The starting design was a nanobody directed at a DUF1797 domain-containing protein from Domibacillus. All structures were predicted, and every effect on binding was a computational judgment of the modelled interface rather than a measurement.

Target sequence: MSFDHIKEMLETLCYYKDVDIIHTFNKDEEPLLKVSCVKNTKTLQLAFIQNQTIEYYEDVEEAAFIIGEIIDQ

Starting nanobody sequence: QVQLQESGGGLVQSGGSLRLSCAASRNISAIFVVGWYRQAPGNQRELVASISSKDRTYYVDSVKGRFTISRDIAENTVYLQMNSLNPEDTAVYYCKGLELEGGGLYAYWGKGTQVTVSS

The two are predicted to dock like this:
Amino acid sequence: MSFDHIKEMLETLCYYKDVDIIHTFNKDEEPLLKVSCVKNTKTLQLAFIQNQTIEYYEDVEEAAFIIGEIIDQ
Amino acid sequence: QVQLQESGGGLVQSGGSLRLSCAASRNISAIFVVGWYRQAPGNQRELVASISSKDRTYYVDSVKGRFTISRDIAENTVYLQMNSLNPEDTAVYYCKGLELEGGGLYAYWGKGTQVTVSS
Repeated sequence: MSFDHIKEMLETLCYYKDVDIIHTFNKDEEPLLKVSCVKNTKTLQLAFIQNQTIEYYEDVEEAAFIIGEIIDQ
Repeated sequence: QVQLQESGGGLVQSGGSLRLSCAASRNISAIFVVGWYRQAPGNQRELVASISSKDRTYYVDSVKGRFTISRDIAENTVYLQMNSLNPEDTAVYYCKGLELEGGGLYAYWGKGTQVTVSS
């Protein structure tokens, strides 16, 4: 999945305020992390499935780069 | 825990160049992503460039073609080569390392180095 595709997907998460959208990113068909938008913000929440930790990113492009690298591990 | 130390900042004239260094206390080949950030007075800290453990790079639009991020595994250092500097590049520059451990991300910040670009 390309950087541009990830970026577009992330932008969609914060665009629709009336719907709780969660996107799951996989590696080798195994779930790695769930991404959502913090309500009424532009902040992205990355919830890591295996250890249940949460990281926050305010910059969509930074988040897209990080997610792309995680998936390609 | 990774320790990061920036160096190479200073005063430079518009159009000039500087190279920043980010020295790591651990082998940088194991650091998942290293990024350079900058913060001008009165602004939020912003991403400038990132490099992954696979040498993939990302640059924000304002620095594309002028800045180059790189790493030297033997010197355990990440560099930011900054060319064609202008006064808007004036800021404290921070190095940030990310480690991916146990299925989560852990961030480490350096203390910063001042870059001042005069007219």

Residues are numbered sequentially along each chain, and all substitutions were in the binder. The nanobody lay against a target helix carrying hydrophobic F65, I66 and I70 among acidic E61, E62, E69 and D72. Binder F32, V33, S50, Y58 and L98 packed along this helix, while K54, R56 and K96 formed salt bridges to it. Framework residues Y37 and L47 met target E62, and CDR3 reached target F48 and E55, on strands, and N51, in a loop. Each mutant was built on and compared with the baseline, the best design up to that point.

## Mutant 1

S52->L, T57->H and Y58->P in CDR2 were combined with G103->S in CDR3. S52 had hydrogen-bonded to target E69, and Y58 had packed against target F3, E61 and F65; T57 and G103 made only glancing contacts. Once these substitutions were in the sequence, predicted affinity was far lower. No reliable pose emerged, and no single substitution could be blamed from this mutant alone.

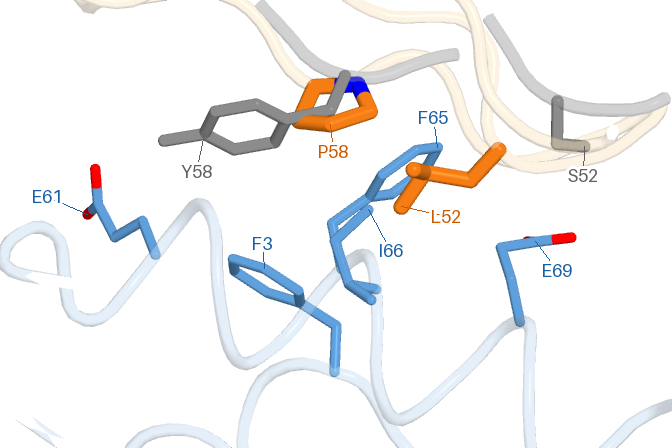
S52->L and Y58->P, laid onto the earlier pose near target F3, E61, F65, I66 and E69, with old side chains gray, new ones orange and target residues blue. In every panel, a dashed line is a polar contact in that particular model; the discussion ignores those that don't recur across predictions.

## Mutant 2

S52->R alone replaced the serine that bonded to target E69. It made predicted binding far weaker, and the complex could not be modelled with confidence. Arginine complements an acidic helix in charge, so its size was the likelier problem.

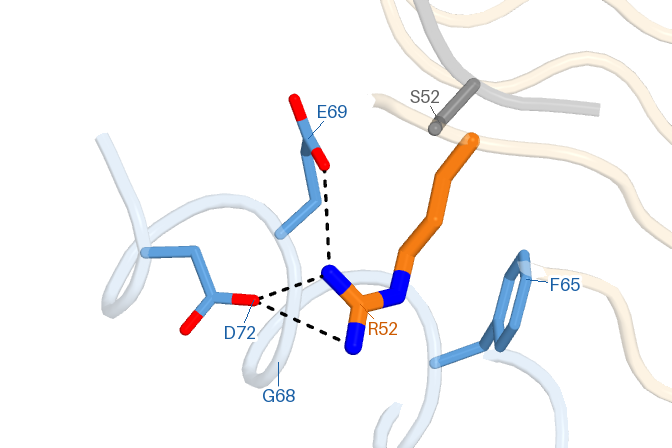
S52->R with target F65, G68, E69 and D72.

## Mutant 3

This mutant carried F32->L, S50->T, S52->Y and Y58->W. F32, in CDR1, had rested on target E69, I70 and Q73, while the CDR2 residues covered target F3, E61, F65 and E69. Predicted affinity was sharply down, with no dependable pose. Bulk at position 52 was again suspect, although it was not isolated.

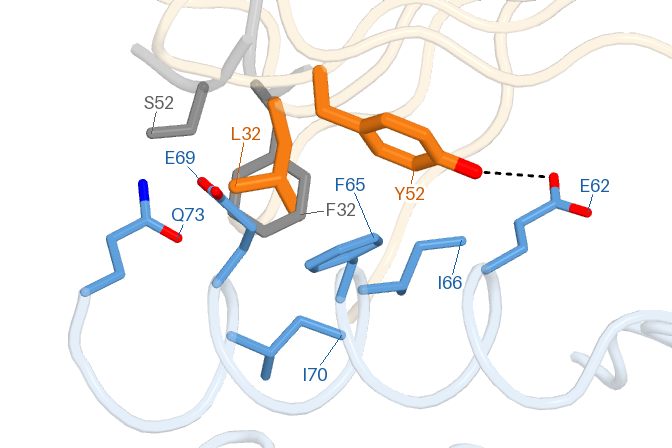
F32->L and S52->Y with target E62, F65, I66, E69, I70 and Q73.

## Mutant 4

S52->A removed the hydroxyl that bonded to target E69. Versus the baseline, the mutant was predicted to bind worse. A52 packed on target F65 and E69, but the hydrogen bond was gone, as was the salt bridge from binder K54 to target D72. Alanine appeared to fit without making up for these polar contacts.

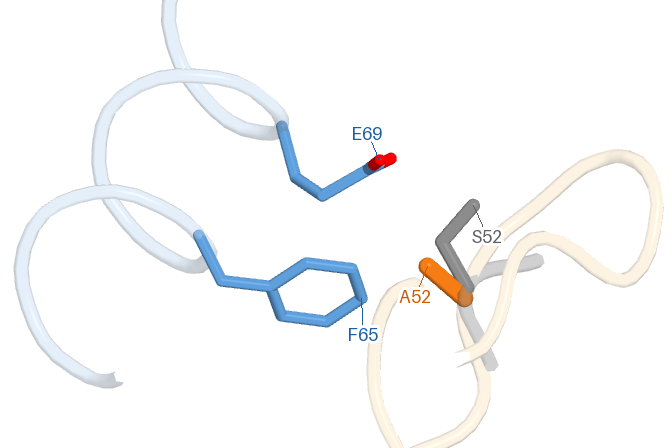
S52->A with target F65 and E69.

## Mutant 5

F32->I and K54->P accompanied G104->E and L105->M in CDR3. F32 had touched target E69, I70 and Q73, K54 had paired with D72, G104 had grazed the N51 region, and L105 had packed on F48 and E55. The computed verdict was a loss. I32 kept only target Q73, and P54 lost the bonds to D72. New contacts, including E104 with target Q50 and N51 and M105 with I70, apparently did not offset the looser hold on the helix.

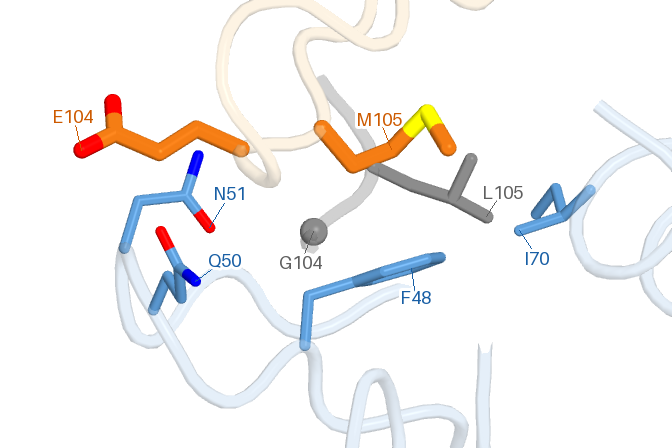
L105->M and G104->E with target F48, Q50, N51 and I70, the old binder laid onto the new pose.

## Mutant 6

V33->T altered a CDR1 residue that packed on target F65 and I66. With threonine in place, predicted affinity was lower. T33 only brushed target F65, and binder L105 lost contact with target E55. Since the two side chains are similar in shape, the likely cost was a hydroxyl facing a hydrophobic patch.

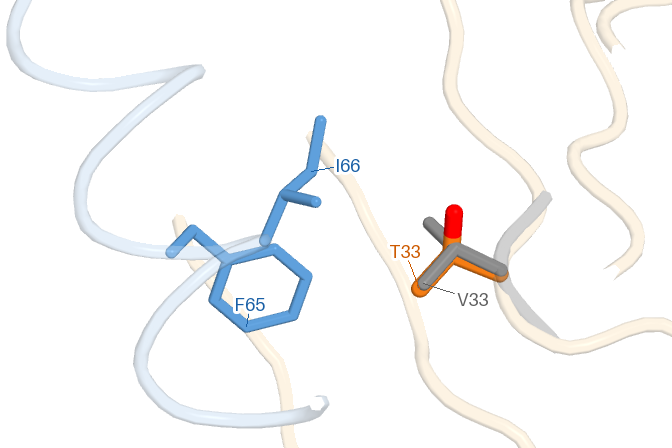
V33->T with target F65 and I66.

## Mutant 7

R56->Y replaced a CDR2 arginine that packed on target F65 and E69 and formed salt bridges with E69 and D72. The substitution made modelled binding weaker. Y56 retained only packing on target E69, suggesting that this acidic stretch was better served by a positive charge.

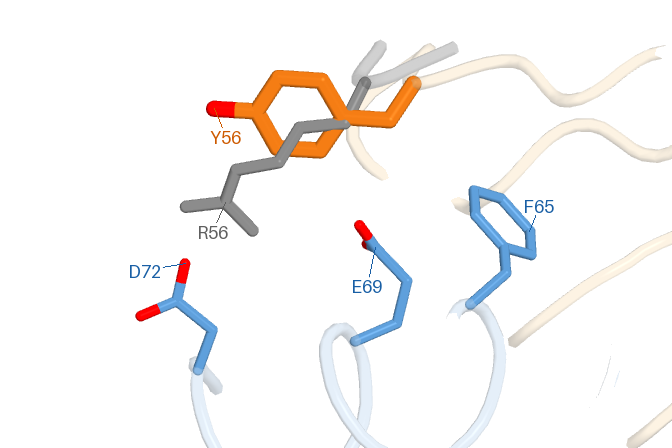
R56->Y with target F65, E69 and D72.

## Mutant 8

Y58->L removed a ring that touched target F3, E61 and F65 and hydrogen-bonded to E61. Predicted affinity was up, and this mutant became the baseline. L58 packed on target E61, E62 and F65, and binder L100 reached target Q73. Leucine may have fitted the helix well enough to outweigh the lost hydrogen bond.

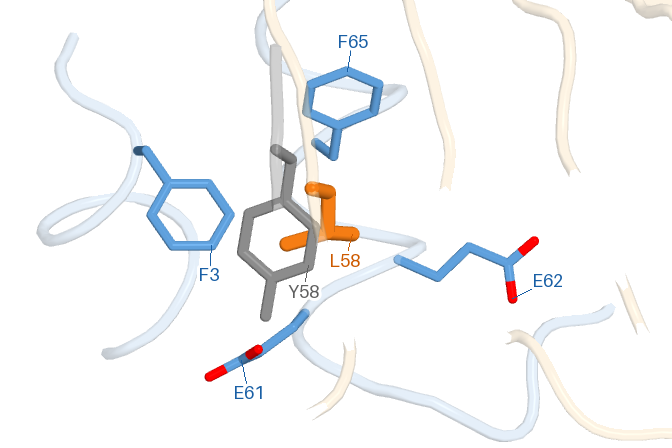
Y58->L with target F3, E61, E62 and F65.

## Mutant 9

L58->T shortened the side chain lying across target E61, E62 and F65. Relative to the baseline, the mutant was predicted to bind far worse. Of these partners, T58 kept only F65. A short, polar side chain probably could not cover the surface that tyrosine and leucine had reached.

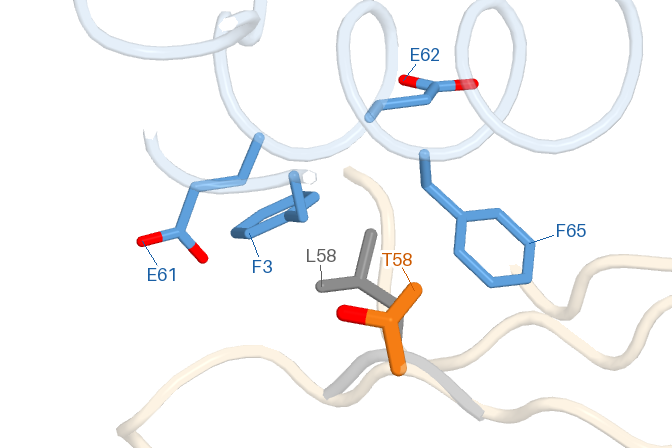
L58->T with target F3, E61, E62 and F65.

## Mutant 10

Y106->F deleted a CDR3 hydroxyl that hydrogen-bonded to target N51 in the baseline. The computed verdict was roughly neutral, and the substitution was not kept. F106 merely skimmed target N51, while binder L100 gained packing on target I70. The hydrogen bond seemed to contribute little.

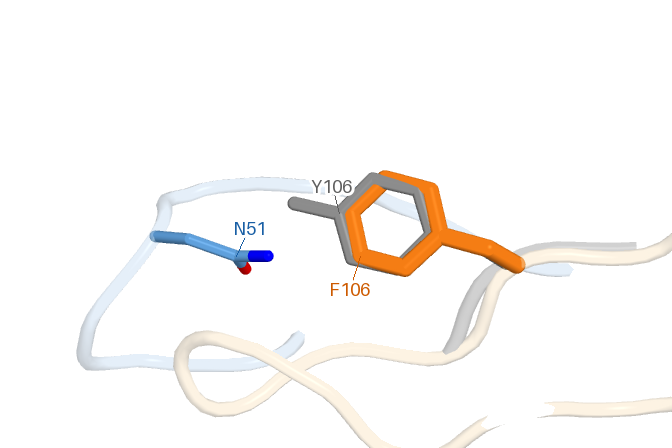
Y106->F with target N51.

## Mutant 11

F32->L and V34->T were combined with E101->L and G104->A. Only F32, on target E69, I70 and Q73, had made substantial contact. With all four in the sequence, predicted affinity was essentially unchanged, and none was retained. Binder L32 preserved the contacts of phenylalanine and A104 packed on target N51, while T34 and L101 had no steady partner. An aromatic ring thus appeared unnecessary at binder position 32.

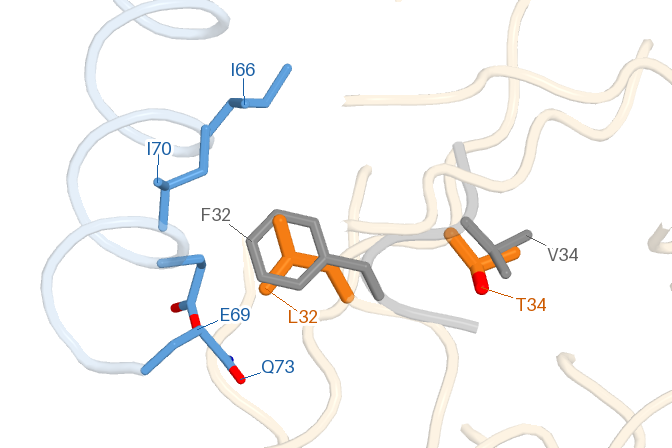
F32->L and V34->T with target I66, E69, I70 and Q73.

## Mutant 12

F32->M placed a flexible side chain where the ring had met target E69, I70 and Q73. It made predicted binding stronger and joined L58 in the baseline. M32 kept the same partners, while binder V33, L100 and L105 gained packing on target E69, I70 and E55, respectively. Binder Y106 lost its bond to target N51. Methionine may have let the neighboring residues settle closer.

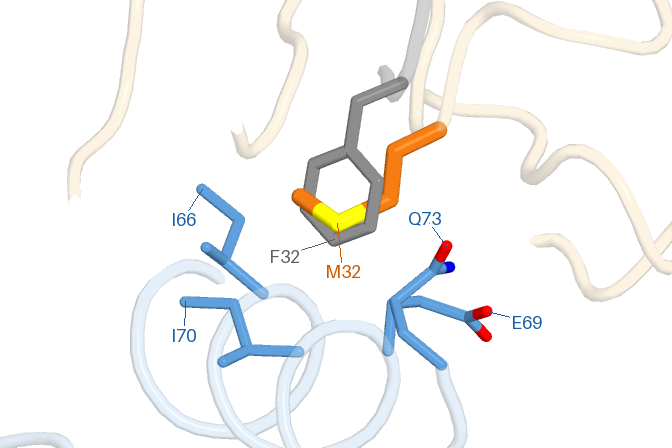
F32->M with target I66, E69, I70 and Q73.

## Mutant 13

S52->L was tested alone, replacing a serine that now packed on target F65 and E69 and still bonded to E69. Predicted affinity fell steeply, and no trustworthy pose was found. Together with the arginine result, this pointed to a lack of room against the helix, whatever the charge.

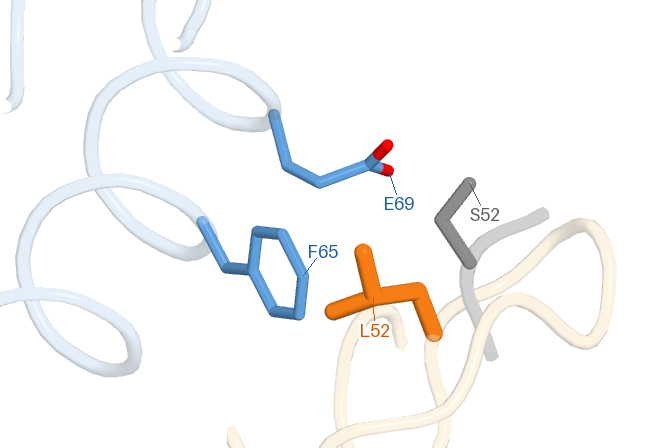
S52->L with target F65 and E69.

## Mutant 14

V33->I enlarged a residue that touched target F65 and E69 in the baseline. The mutant was predicted to bind about equally well and was not adopted. I33 added packing on target I66, but binder L100 lost target I70, and binder D61 came near the like-charged target E61. These changes may have cancelled out.

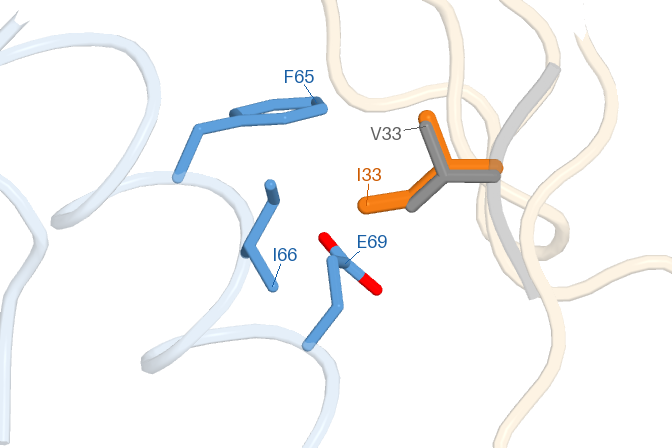
V33->I with target F65, I66 and E69.

## Mutant 15

M32->D, S52->M, K54->H and Y59->N were introduced together. M32, S52 and K54 had engaged the target from F65 to Q73, whereas Y59 had only grazed E61. The computed verdict was a large loss, without a credible pose. Crowding at position 52, an acid near target E69 and loss of the lysine paired with target D72 were all plausible causes.

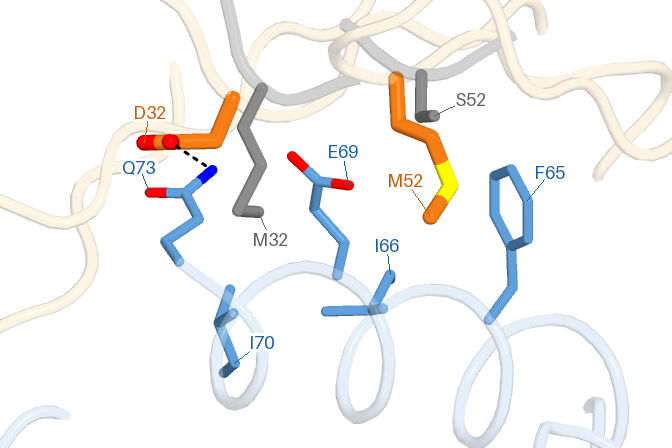
M32->D and S52->M with target F65, I66, E69, I70 and Q73.

## Mutant 16

V34->I changed a CDR1 residue with no steady target contact. After the substitution, predicted affinity was about the same, and the baseline stood. I34 likewise found no partner, consistent with a position outside the interface.

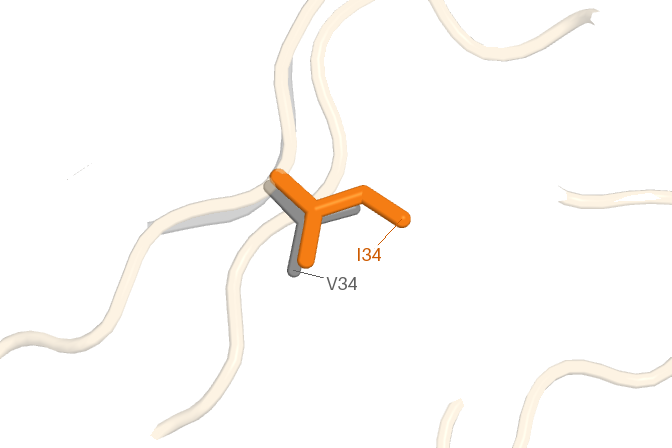
V34->I, with no target residue close enough to be drawn.

## Mutant 17

This mutant combined M32->A, S52->G, Y59->A and G103->L. M32 had packed on target E69, I70 and Q73, and S52 on F65 and E69. Y59 had lightly touched target E61, and G103 had skimmed target L32, F48, Q50 and N51. The set made predicted binding stronger, and all four were carried forward.

A32 and G52 barely met the helix, and A59 had no steady contact. L103, however, packed on target K27, E30, L32 and Q50, with a backbone hydrogen bond to Q50. Binder A30 also gained a backbone bond to target Q73, and binder K96 a salt bridge to target E55. The wider CDR3 footprint was a plausible source of the gain, but no substitution was isolated.

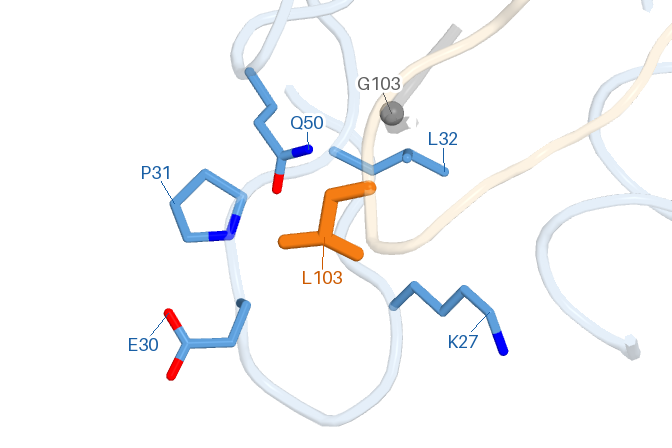
G103->L with target K27, E30, P31, L32 and Q50.

## Mutant 18

S53->V altered a CDR2 residue in slight contact with target E69 and Q73. Predicted affinity was about flat, and the substitution was not kept. V53 made a backbone hydrogen bond to target E69, but the bonds from binder A30 to target Q73 and binder K54 to the target D72 backbone disappeared, suggesting an even trade.

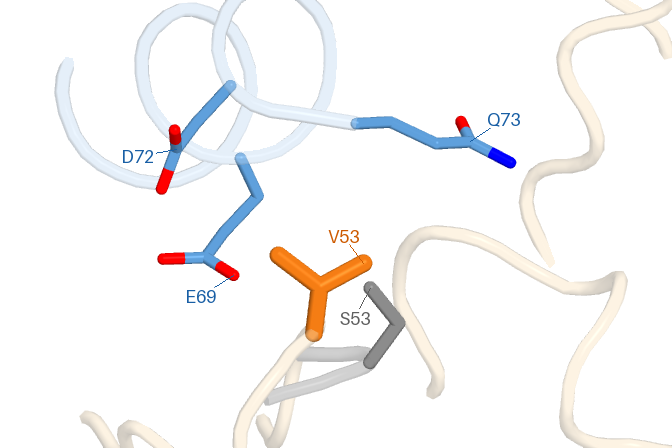
S53->V with target E69, D72 and Q73.

## The resulting design

Mutant 17 was the best overall, with a confidently modelled interface and far better predicted binding than the start. Its net substitutions were F32->A, S52->G, Y58->L, Y59->A and G103->L.

Final nanobody sequence: QVQLQESGGGLVQSGGSLRLSCAASRNISAIAVVGWYRQAPGNQRELVASIGSKDRTLAVDSVKGRFTISRDIAENTVYLQMNSLNPEDTAVYYCKGLELEGLGLYAYWGKGTQVTVSS

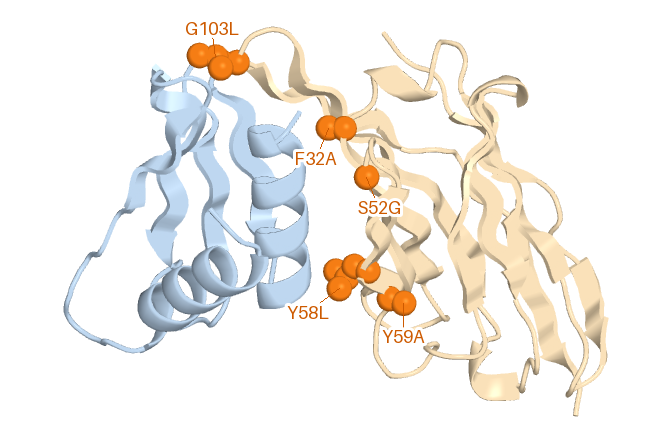
The whole final complex, with the target pale blue, the binder pale orange and side chains that differ from the start as orange spheres.

The predictions favored a binder that covered the target helix with aliphatic side chains and matched its acids with positive charges. Valine or isoleucine at binder position 33 suited target F65 and I66, and leucine at 58 suited E61, E62 and F65. Binder R56 and K54 paired with target E69 and D72, while Y37 hydrogen-bonded to target E62. At binder position 32, methionine was preferred to phenylalanine, although alanine served in the final combination. In that design, CDR3 leucines 98, 100, 103 and 105 extended the packing from the helix onto the target strands around L32 and F48, and binder K96 paired with target E55.

Above all, the predictions disfavored bulk at binder position 52: serine, or glycine in the final combination, was accommodated, alanine carried a cost, and every larger residue tried came with loss of a reliable pose. They also argued against threonine at 33 or 58 and against giving up the charge at 56.